# Mutating a minibinder against a DUF504 protein

A methionine at the very tip of the target's chain marks one edge of this binding site. The target is a DUF504 domain-containing protein from Thermoplasmata, and the rest of the site mixes nonpolar side chains with mostly positive charges. An 83-residue minibinder faces it with its second and fourth helices. All structures and binding outcomes here are computed predictions, not laboratory measurements.

Target sequence: MTVKLLMKTVSLLNKLKWDSRYDFSKVRVWYVSRGEPDDMVFVDGDDIHVIGRAFLETARGYVPHHRIVKIEYEGQEIFRLSS

Starting binder: GPRALVRRIYSLAEEIAKGPNPEIYDIFSEYSEKYLPLIKTEEGLEKIVEAAEKIAKMRNFEEAGDVLMNALAEAEEIEEAAQ

Folding the sequences together gives this model.
């Protein structure tokens, strides 16, 4: 069960958004699209409007955190949820 | 028993779908499909029932997500302690 890992994901995203050492526009969140279980899509930090406890509100819609596969910063993977 | 609690959770999901904000059902069902099969104890399932009862009366999407994630985290701790 990975609820603790989902909570770490939220903490990381908030750190990247609010800590002045980071540029949130350099963040890319990769997730599995609903309806296409093998397709990964991404959303960049500029398109993430709200970092909620259960979901991201993005320009493309709501993304539940459990669909997140990995988070990149400046093109480098900095966090990965287990597959 | 656990079966009765699971049936109660499904009944509460129907209440959420007909409640003040039916869109909350989408998030509740998404996380329930993923995590409910992992909760085996009555104590863990009771945390989800309690959360669903609160969520069924909620209009605020973000508050409902907070309630849900807290309950899942508590259920996870209960399941880990029972191992």
């Amino acid at each position: 069960m990975t609820v603790k890992l989902l909570m770490k994901t939220v903490s990381l995203l908030n750190k990247l958004k609010w800590d002045s050492r980071y540029d949130f526009s350099k963040v890319r969140v990769w997730y599995v699209s609903r309806g296409e279980p093998d397709d990964m899509v991404f959303v960049d930090g500029d398109d993430i409007h709200v970092i909620g406890r259960a979901f991201l509100e993005t320009a493309r819609g709501y993304v539940p955190h459990h669909r997140i596969v990995k988070i990149e910063y400046e093109g480098q993977e900095i966090f990965r949820l287990s597959s | 028993g656990p079966r009765a609690l699971v049936r109660r959770i499904y009944s509460l999901a129907e209440e959420i779908a007909k409640g003040p904000n039916p869109e909350i059902y989408d998030i509740f069902s998404e996380y329930s499909e993923k995590y409910l099969p992992l909760i085996k104890t009555e104590e863990g399932l009771e945390k989800i029932v309690e959360a669903a009862e609160k969520i069924a009366k909620m209009r605020n999407f973000e508050e409902a997500g907070d309630v849900l994630m807290n309950a899942l985290a508590e259920a996870e701790e209960i399941e880990e302690a029972a191992q």

Each mutant is built on the current lead, the best binder so far, and every mutation is in the binder.

## Glu76Ile

Glu76, on helix 4, rests against target Met1 and Val3 and hydrogen-bonds to the backbone of Thr2, Val3 and Lys4. Is Glu76Ile an upgrade over the starting design? No, it is a predicted downgrade. The mutant has no reliable pose, but isoleucine's side chain cannot form those hydrogen bonds, which is a likely cause.

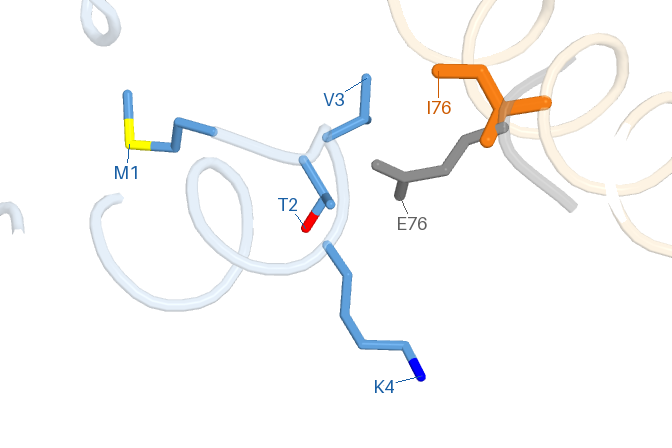
Glu76Ile beside target Met1, Thr2, Val3 and Lys4, with the old side chain gray, the new one orange and target residues blue. The close-ups each come from a single predicted structure, whose polar contacts are dashed; only those that persist from model to model count as bonds in the text.

## Lys34Asn

Lys34, on helix 2, lies against target His66. Does Lys34Asn help or hurt? It hurts predicted binding badly. The binder's placement becomes uncertain, perhaps because asparagine is too short to cover the histidine and is less suited to a helix.

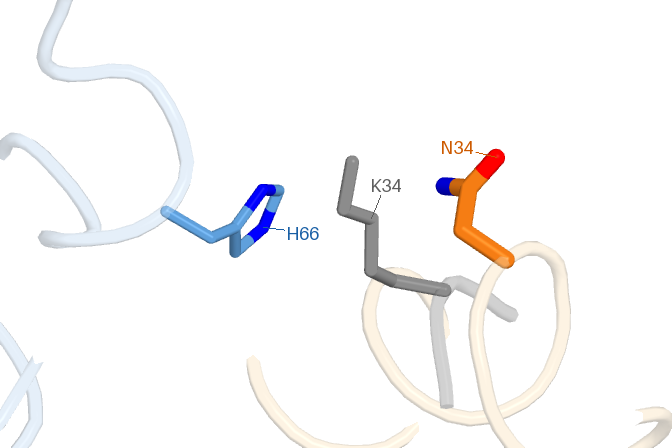
Lys34Asn near target His66, with the mutant laid onto the earlier design's pose.

## Leu38Thr + Glu76Phe

Leu38, on helix 2, touches target Met1, while Glu76 holds the backbone just beyond it. Would Leu38Thr + Glu76Phe help or hurt the interaction? It is predicted to hurt. No dependable pose emerges and the effects cannot be separated, though phenylalanine, like isoleucine, lacks glutamate's hydrogen-bonding tip.

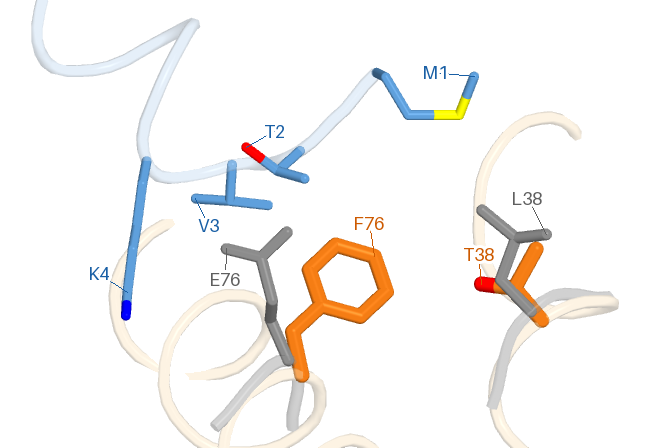
Leu38Thr + Glu76Phe with target Met1, Thr2, Val3 and Lys4.

## Glu30Asp

Glu30, on helix 2, forms salt bridges with target Arg34 and Arg67, touches Pro64 and His66, and hydrogen-bonds to that histidine. Does Glu30Asp make a weaker binder? No, the prediction is a stronger one, and it becomes the current lead.

Asp30 keeps the Pro64 contact, the His66 hydrogen bond and the Arg67 bridge, though it misses Arg34 in this model. Elsewhere, binder Glu76 gains a salt bridge to target Lys4. The shorter acid may let the binder sit better while still offering negative charge.

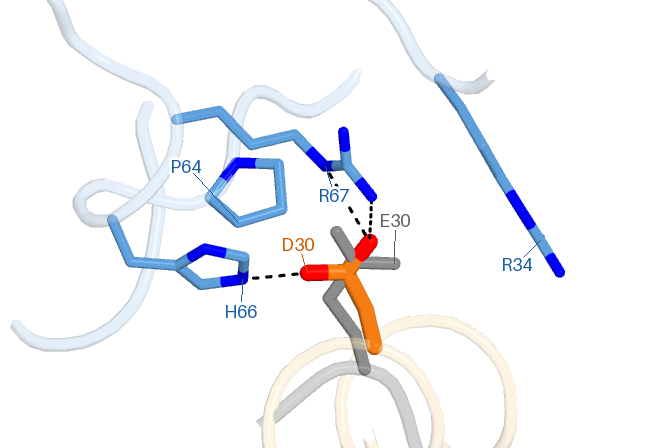
Glu30Asp among target Arg34, Pro64, His66 and Arg67.

## Met69Trp

Met69, on helix 4, nestles against target Leu6, Arg53 and Ala54. Does Met69Trp weaken or strengthen the binder's grip? It greatly weakens the predicted grip. The complex can no longer be modelled with confidence, and a plausible reason is that rigid, bulky tryptophan cannot fit where flexible methionine does.

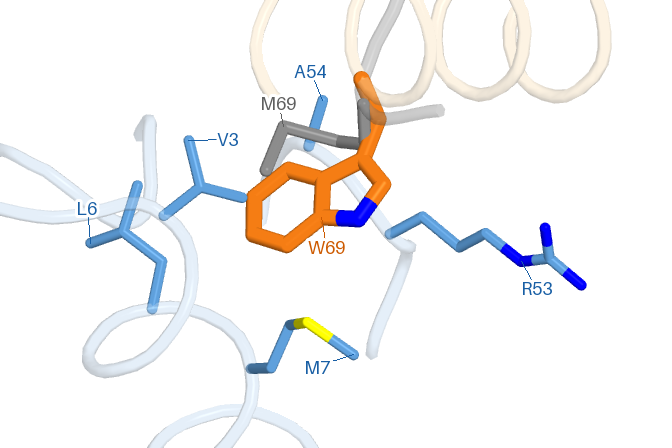
Met69Trp with target Val3, Leu6, Met7, Arg53 and Ala54.

## Leu38Val + Leu72Val

Leu38 meets target Met1, and Leu72, on helix 4, meets target Val3. Is Leu38Val + Leu72Val an upgrade over the current lead? No, it is a steep predicted downgrade, with no trustworthy pose. Valine has less reach than leucine and is a poorer helix former, which could matter at either position.

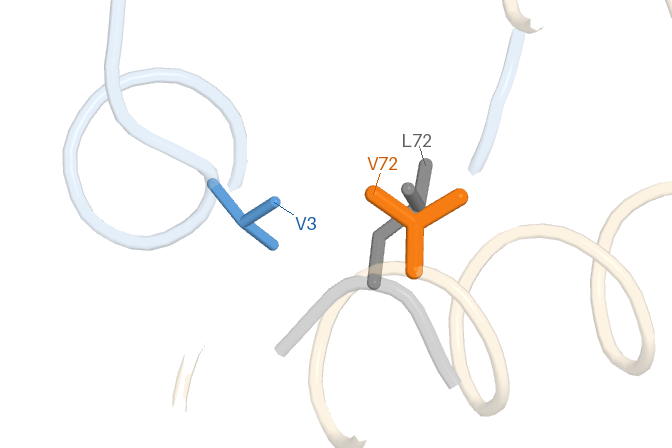
Leu72Val next to target Val3.

## Glu62Arg + Glu77Asp

On helix 4, Glu62 only grazes target Val50 and Phe55, and Glu77 has no consistent partner. Does Glu62Arg + Glu77Asp help or hurt? It helps predicted binding greatly, and both mutations join Asp30 in the current lead.

Arg62 lies against target Val50 and forms a salt bridge with Glu57, while Asp77 pairs with target Lys4. Binder Tyr35 shifts its hydrogen bond from target Thr2 to the Met1 backbone, and both it and Leu38 stop packing against Met1. In the starting design Glu62 sits near the like-charged Glu57, so turning repulsion into attraction probably contributes, although neither mutation is tested alone.

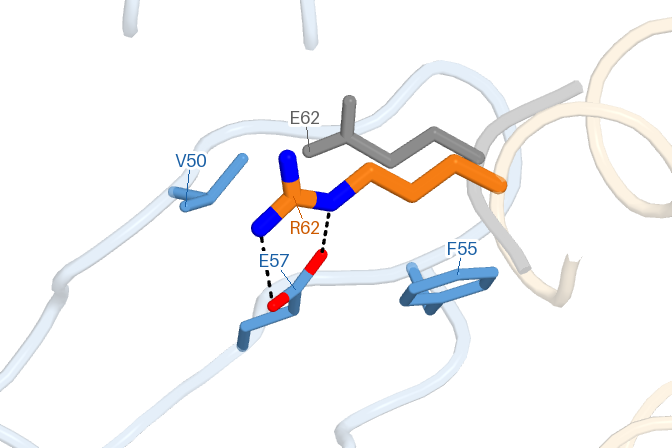
Glu62Arg with target Val50, Phe55 and Glu57.

## Asp30Met

Asp30 touches target Pro64, hydrogen-bonds to His66 and pairs with Arg67. Would Asp30Met help or hurt the interaction? The prediction is that it hurts severely, leaving the binding geometry unresolved. Methionine carries no charge, and this arginine-rich patch seems to call for an acid.

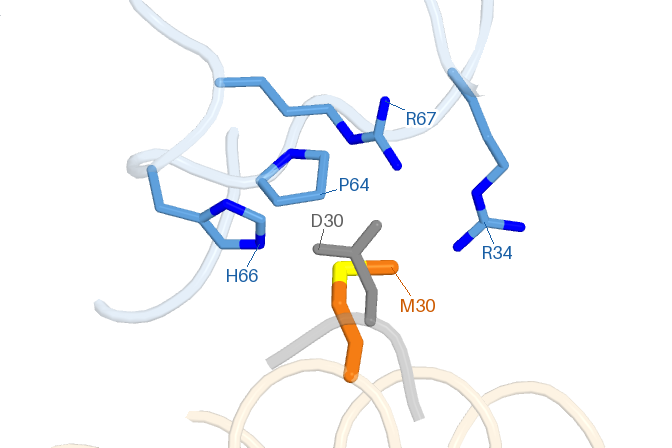
Asp30Met among target Arg34, Pro64, His66 and Arg67.

## Ile27Trp + Arg62Lys

Ile27, on helix 2, contacts target Phe55, while Arg62 engages target Val50 and Glu57. Does Ile27Trp + Arg62Lys make a weaker binder? Yes, it is predicted to be far weaker.

Trp27 still meets Phe55 and Lys62 still meets Val50, but the Glu57 salt bridge disappears, as does binder Tyr35's bond to target Met1. Lysine may lack the reach of arginine's broad tip, though tryptophan's bulk could also be responsible.

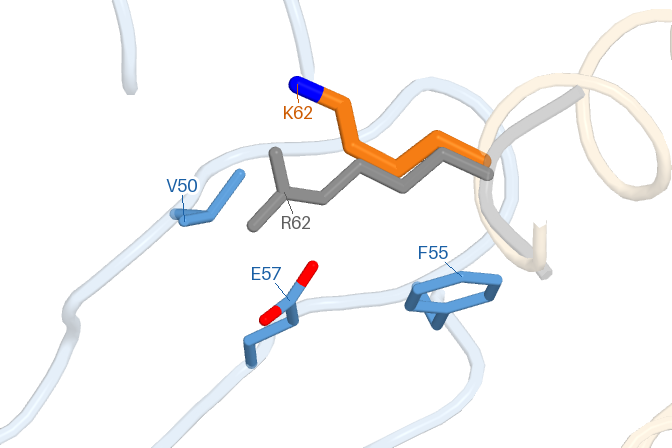
Arg62Lys with target Val50, Phe55 and Glu57.

## Phe61Gln + Asn70Phe

On helix 4, Phe61 leans on target Phe55 and Tyr62, and Asn70 hydrogen-bonds to target Arg53. Does Phe61Gln + Asn70Phe loosen or tighten the grip? It loosens the modelled grip.

Gln61 keeps both aromatic neighbors and adds a hydrogen bond to Tyr62. Phe70 merely rests against Arg53, which gains a salt bridge to binder Asp66. Losing a polar partner at position 70 may be costly, but these mixed changes do not clearly explain the result.

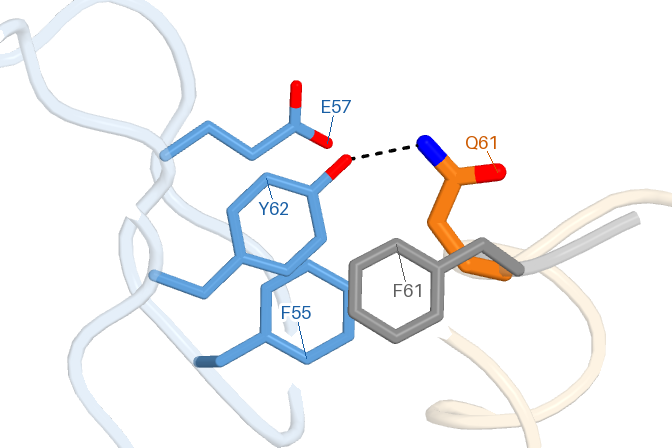
Phe61Gln with target Phe55, Glu57 and Tyr62.

## Leu72Phe + Glu76Leu

Leu72 touches target Val3, while Glu76 bonds to the target backbone at Val3 and Lys4 and pairs with the lysine's charge. Is Leu72Phe + Glu76Leu an upgrade? No, it is a large computed downgrade.

Phe72 finds no lasting contact and Leu76 only brushes Val3. Binder Tyr31 and Tyr35 also lose backbone hydrogen bonds to target His65 and Met1, respectively. Removing the acid probably releases the start of the target chain, and the larger ring may add to the trouble.

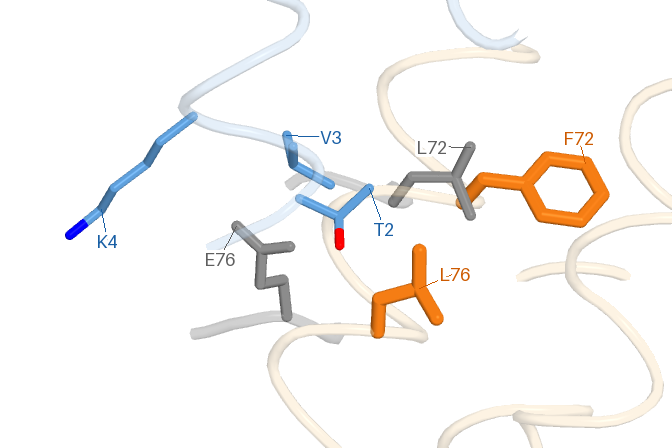
Leu72Phe + Glu76Leu beside target Thr2, Val3 and Lys4.

## Arg62Glu + Glu76Asp

Arg62 pairs with target Glu57, and Glu76 holds the target from Thr2 to Lys4. Does Arg62Glu + Glu76Asp help or hurt? It hurts predicted binding a great deal.

Glu62 loses the salt bridge and scarcely reaches target Val50. Asp76 touches target Met1 and Val3 but makes neither the backbone bonds nor the Lys4 bridge. Either mutation could drive the drop, but the contacts suggest that position 76 needs length as well as charge.

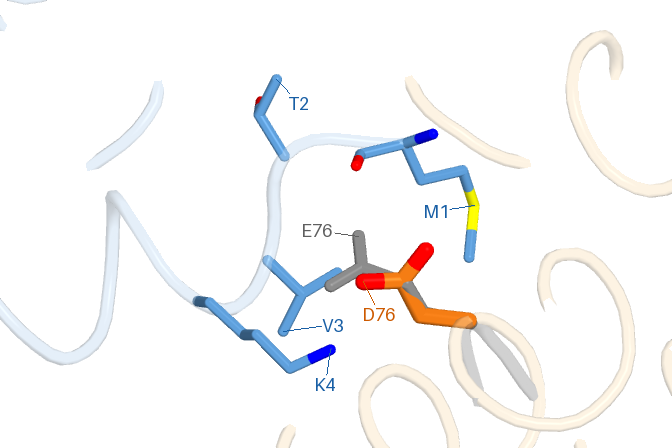
Glu76Asp beside target Met1, Thr2, Val3 and Lys4.

## Phe61Lys + Ala73Leu

Phe61 sits against target Phe55 and Tyr62, and Ala73, also on helix 4, touches target Met7. Would Phe61Lys + Ala73Leu help or hurt the interaction? It is predicted to help, and both mutations enter the current lead.

Lys61 retains both aromatic contacts. Leu73 spreads across target Val3, Lys4 and Met7, while binder Met69 loses touch with target Leu6. Leucine's wider nonpolar coverage is a plausible source of the gain, though the lysine may share the credit.

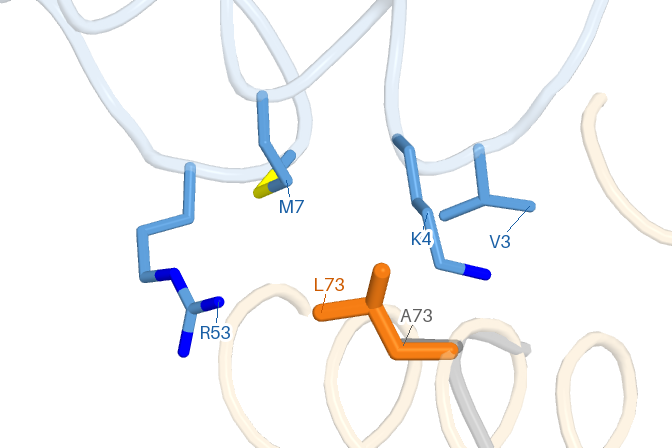
Ala73Leu with target Val3, Lys4, Met7 and Arg53.

## Glu23Ala + Lys61Val

Glu23, on helix 2, skims target Tyr62, and Lys61 lies along target Phe55 and Tyr62. Does Glu23Ala + Lys61Val make a weaker binder? No, predicted binding is about the same, so the current lead stays.

Ala23 settles against Tyr62 and Val61 meets both rings. Binder Glu79 gains contact with target Met1, while binder Ile27 loses target Pro64 and Asp30 loses a bridge to target Arg34, both present in the current lead. These shifts may simply cancel.

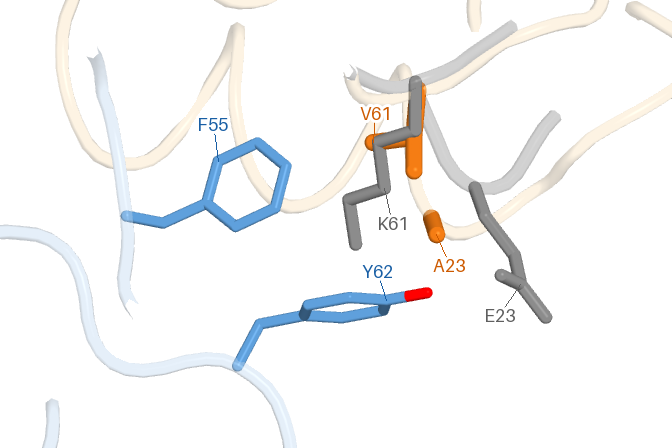
Glu23Ala + Lys61Val with target Phe55 and Tyr62.

## Lys61Val + Asn70Asp

Lys61 contacts the same target rings, and Asn70 hydrogen-bonds to target Arg53. Does Lys61Val + Asn70Asp weaken or strengthen the grip? Neither: the expected grip is essentially unchanged, and the current lead is kept.

Val61 again preserves the aromatic contacts, and Asp70 forms a salt bridge with Arg53. Binder Glu23 gains a hydrogen bond to target Tyr62, while Ile27 slips off target Pro64. Arg53 appears about equally well served by an amide or an acid.

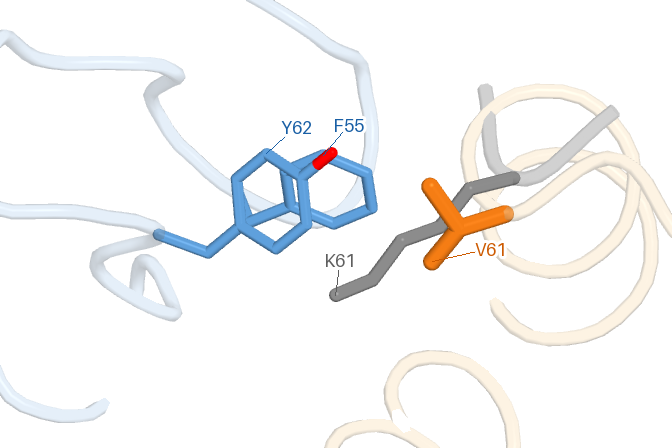
Lys61Val beside target Phe55 and Tyr62.

## Tyr35Asp

Tyr35, on helix 2, hydrogen-bonds to the target's Met1 backbone and presses against Val3, Leu6 and His66. Is Tyr35Asp an upgrade over the current lead? No, it is a major predicted downgrade.

Asp35 makes only glancing contact with target Thr2. Nearby, binder Tyr31 loses target Ala54 and Asp30 loses target Pro64, while binder Glu23 and Ile27 pick up contacts. Removing the large ring probably leaves a gap and lets helix 2 shift.

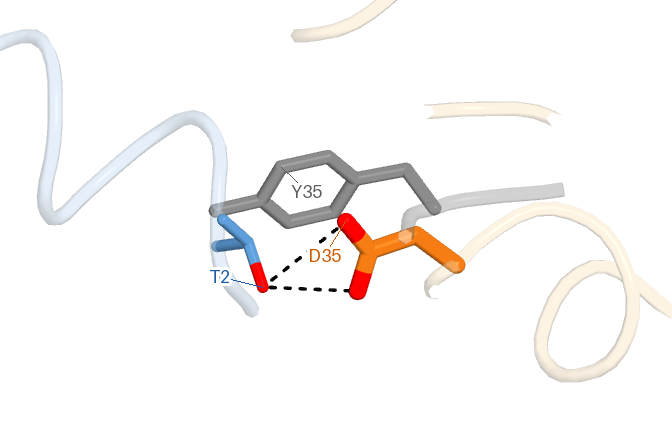
Tyr35Asp near target Thr2, with the old binder laid onto the new pose.

## Glu30Asp + Phe61Lys + Glu62Arg + Ala73Leu + Glu77Asp

The best design overall carries these five mutations and is predicted to bind far better than the start.

Final binder: GPRALVRRIYSLAEEIAKGPNPEIYDIFSDYSEKYLPLIKTEEGLEKIVEAAEKIAKMRNKREAGDVLMNALLEAEDIEEAAQ

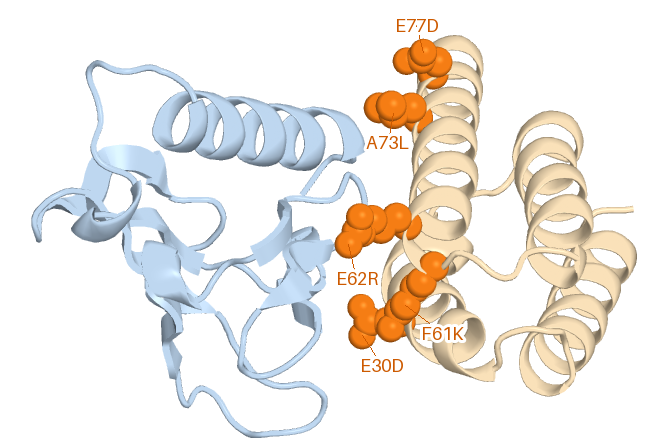
The final complex, with the target pale blue, the binder pale orange and side chains that differ from the start as orange spheres.

## What this target wants

On binder helix 2, the predictions favor an acid at position 30, preferably aspartate, facing target Arg34, His66 and Arg67. They also favor keeping the long Lys34 against target His66 and the aromatic Tyr35 against target Val3 and Leu6. Binder Tyr31 bonds to the target backbone, but is never varied.

On helix 4, they favor glutamate at 76 for the backbone of target Val3 and Lys4, with further acids at 77 and 80 around that lysine, and arginine at 62 opposite target Glu57. Medium-sized nonpolar residues, Met69, Leu72 and Leu73, suit the target surface around Val3, Met7 and Ala54. Position 61 appears to accept lysine or valine, and position 70 asparagine or aspartate.

The predictions argue against removing the acid at 30 or 76, putting small polar residues at 34 or 35, and placing tryptophan at 69. With less certainty, because the mutations come in pairs, they also disfavor shortening Glu76, replacing Arg62 and resizing Leu72.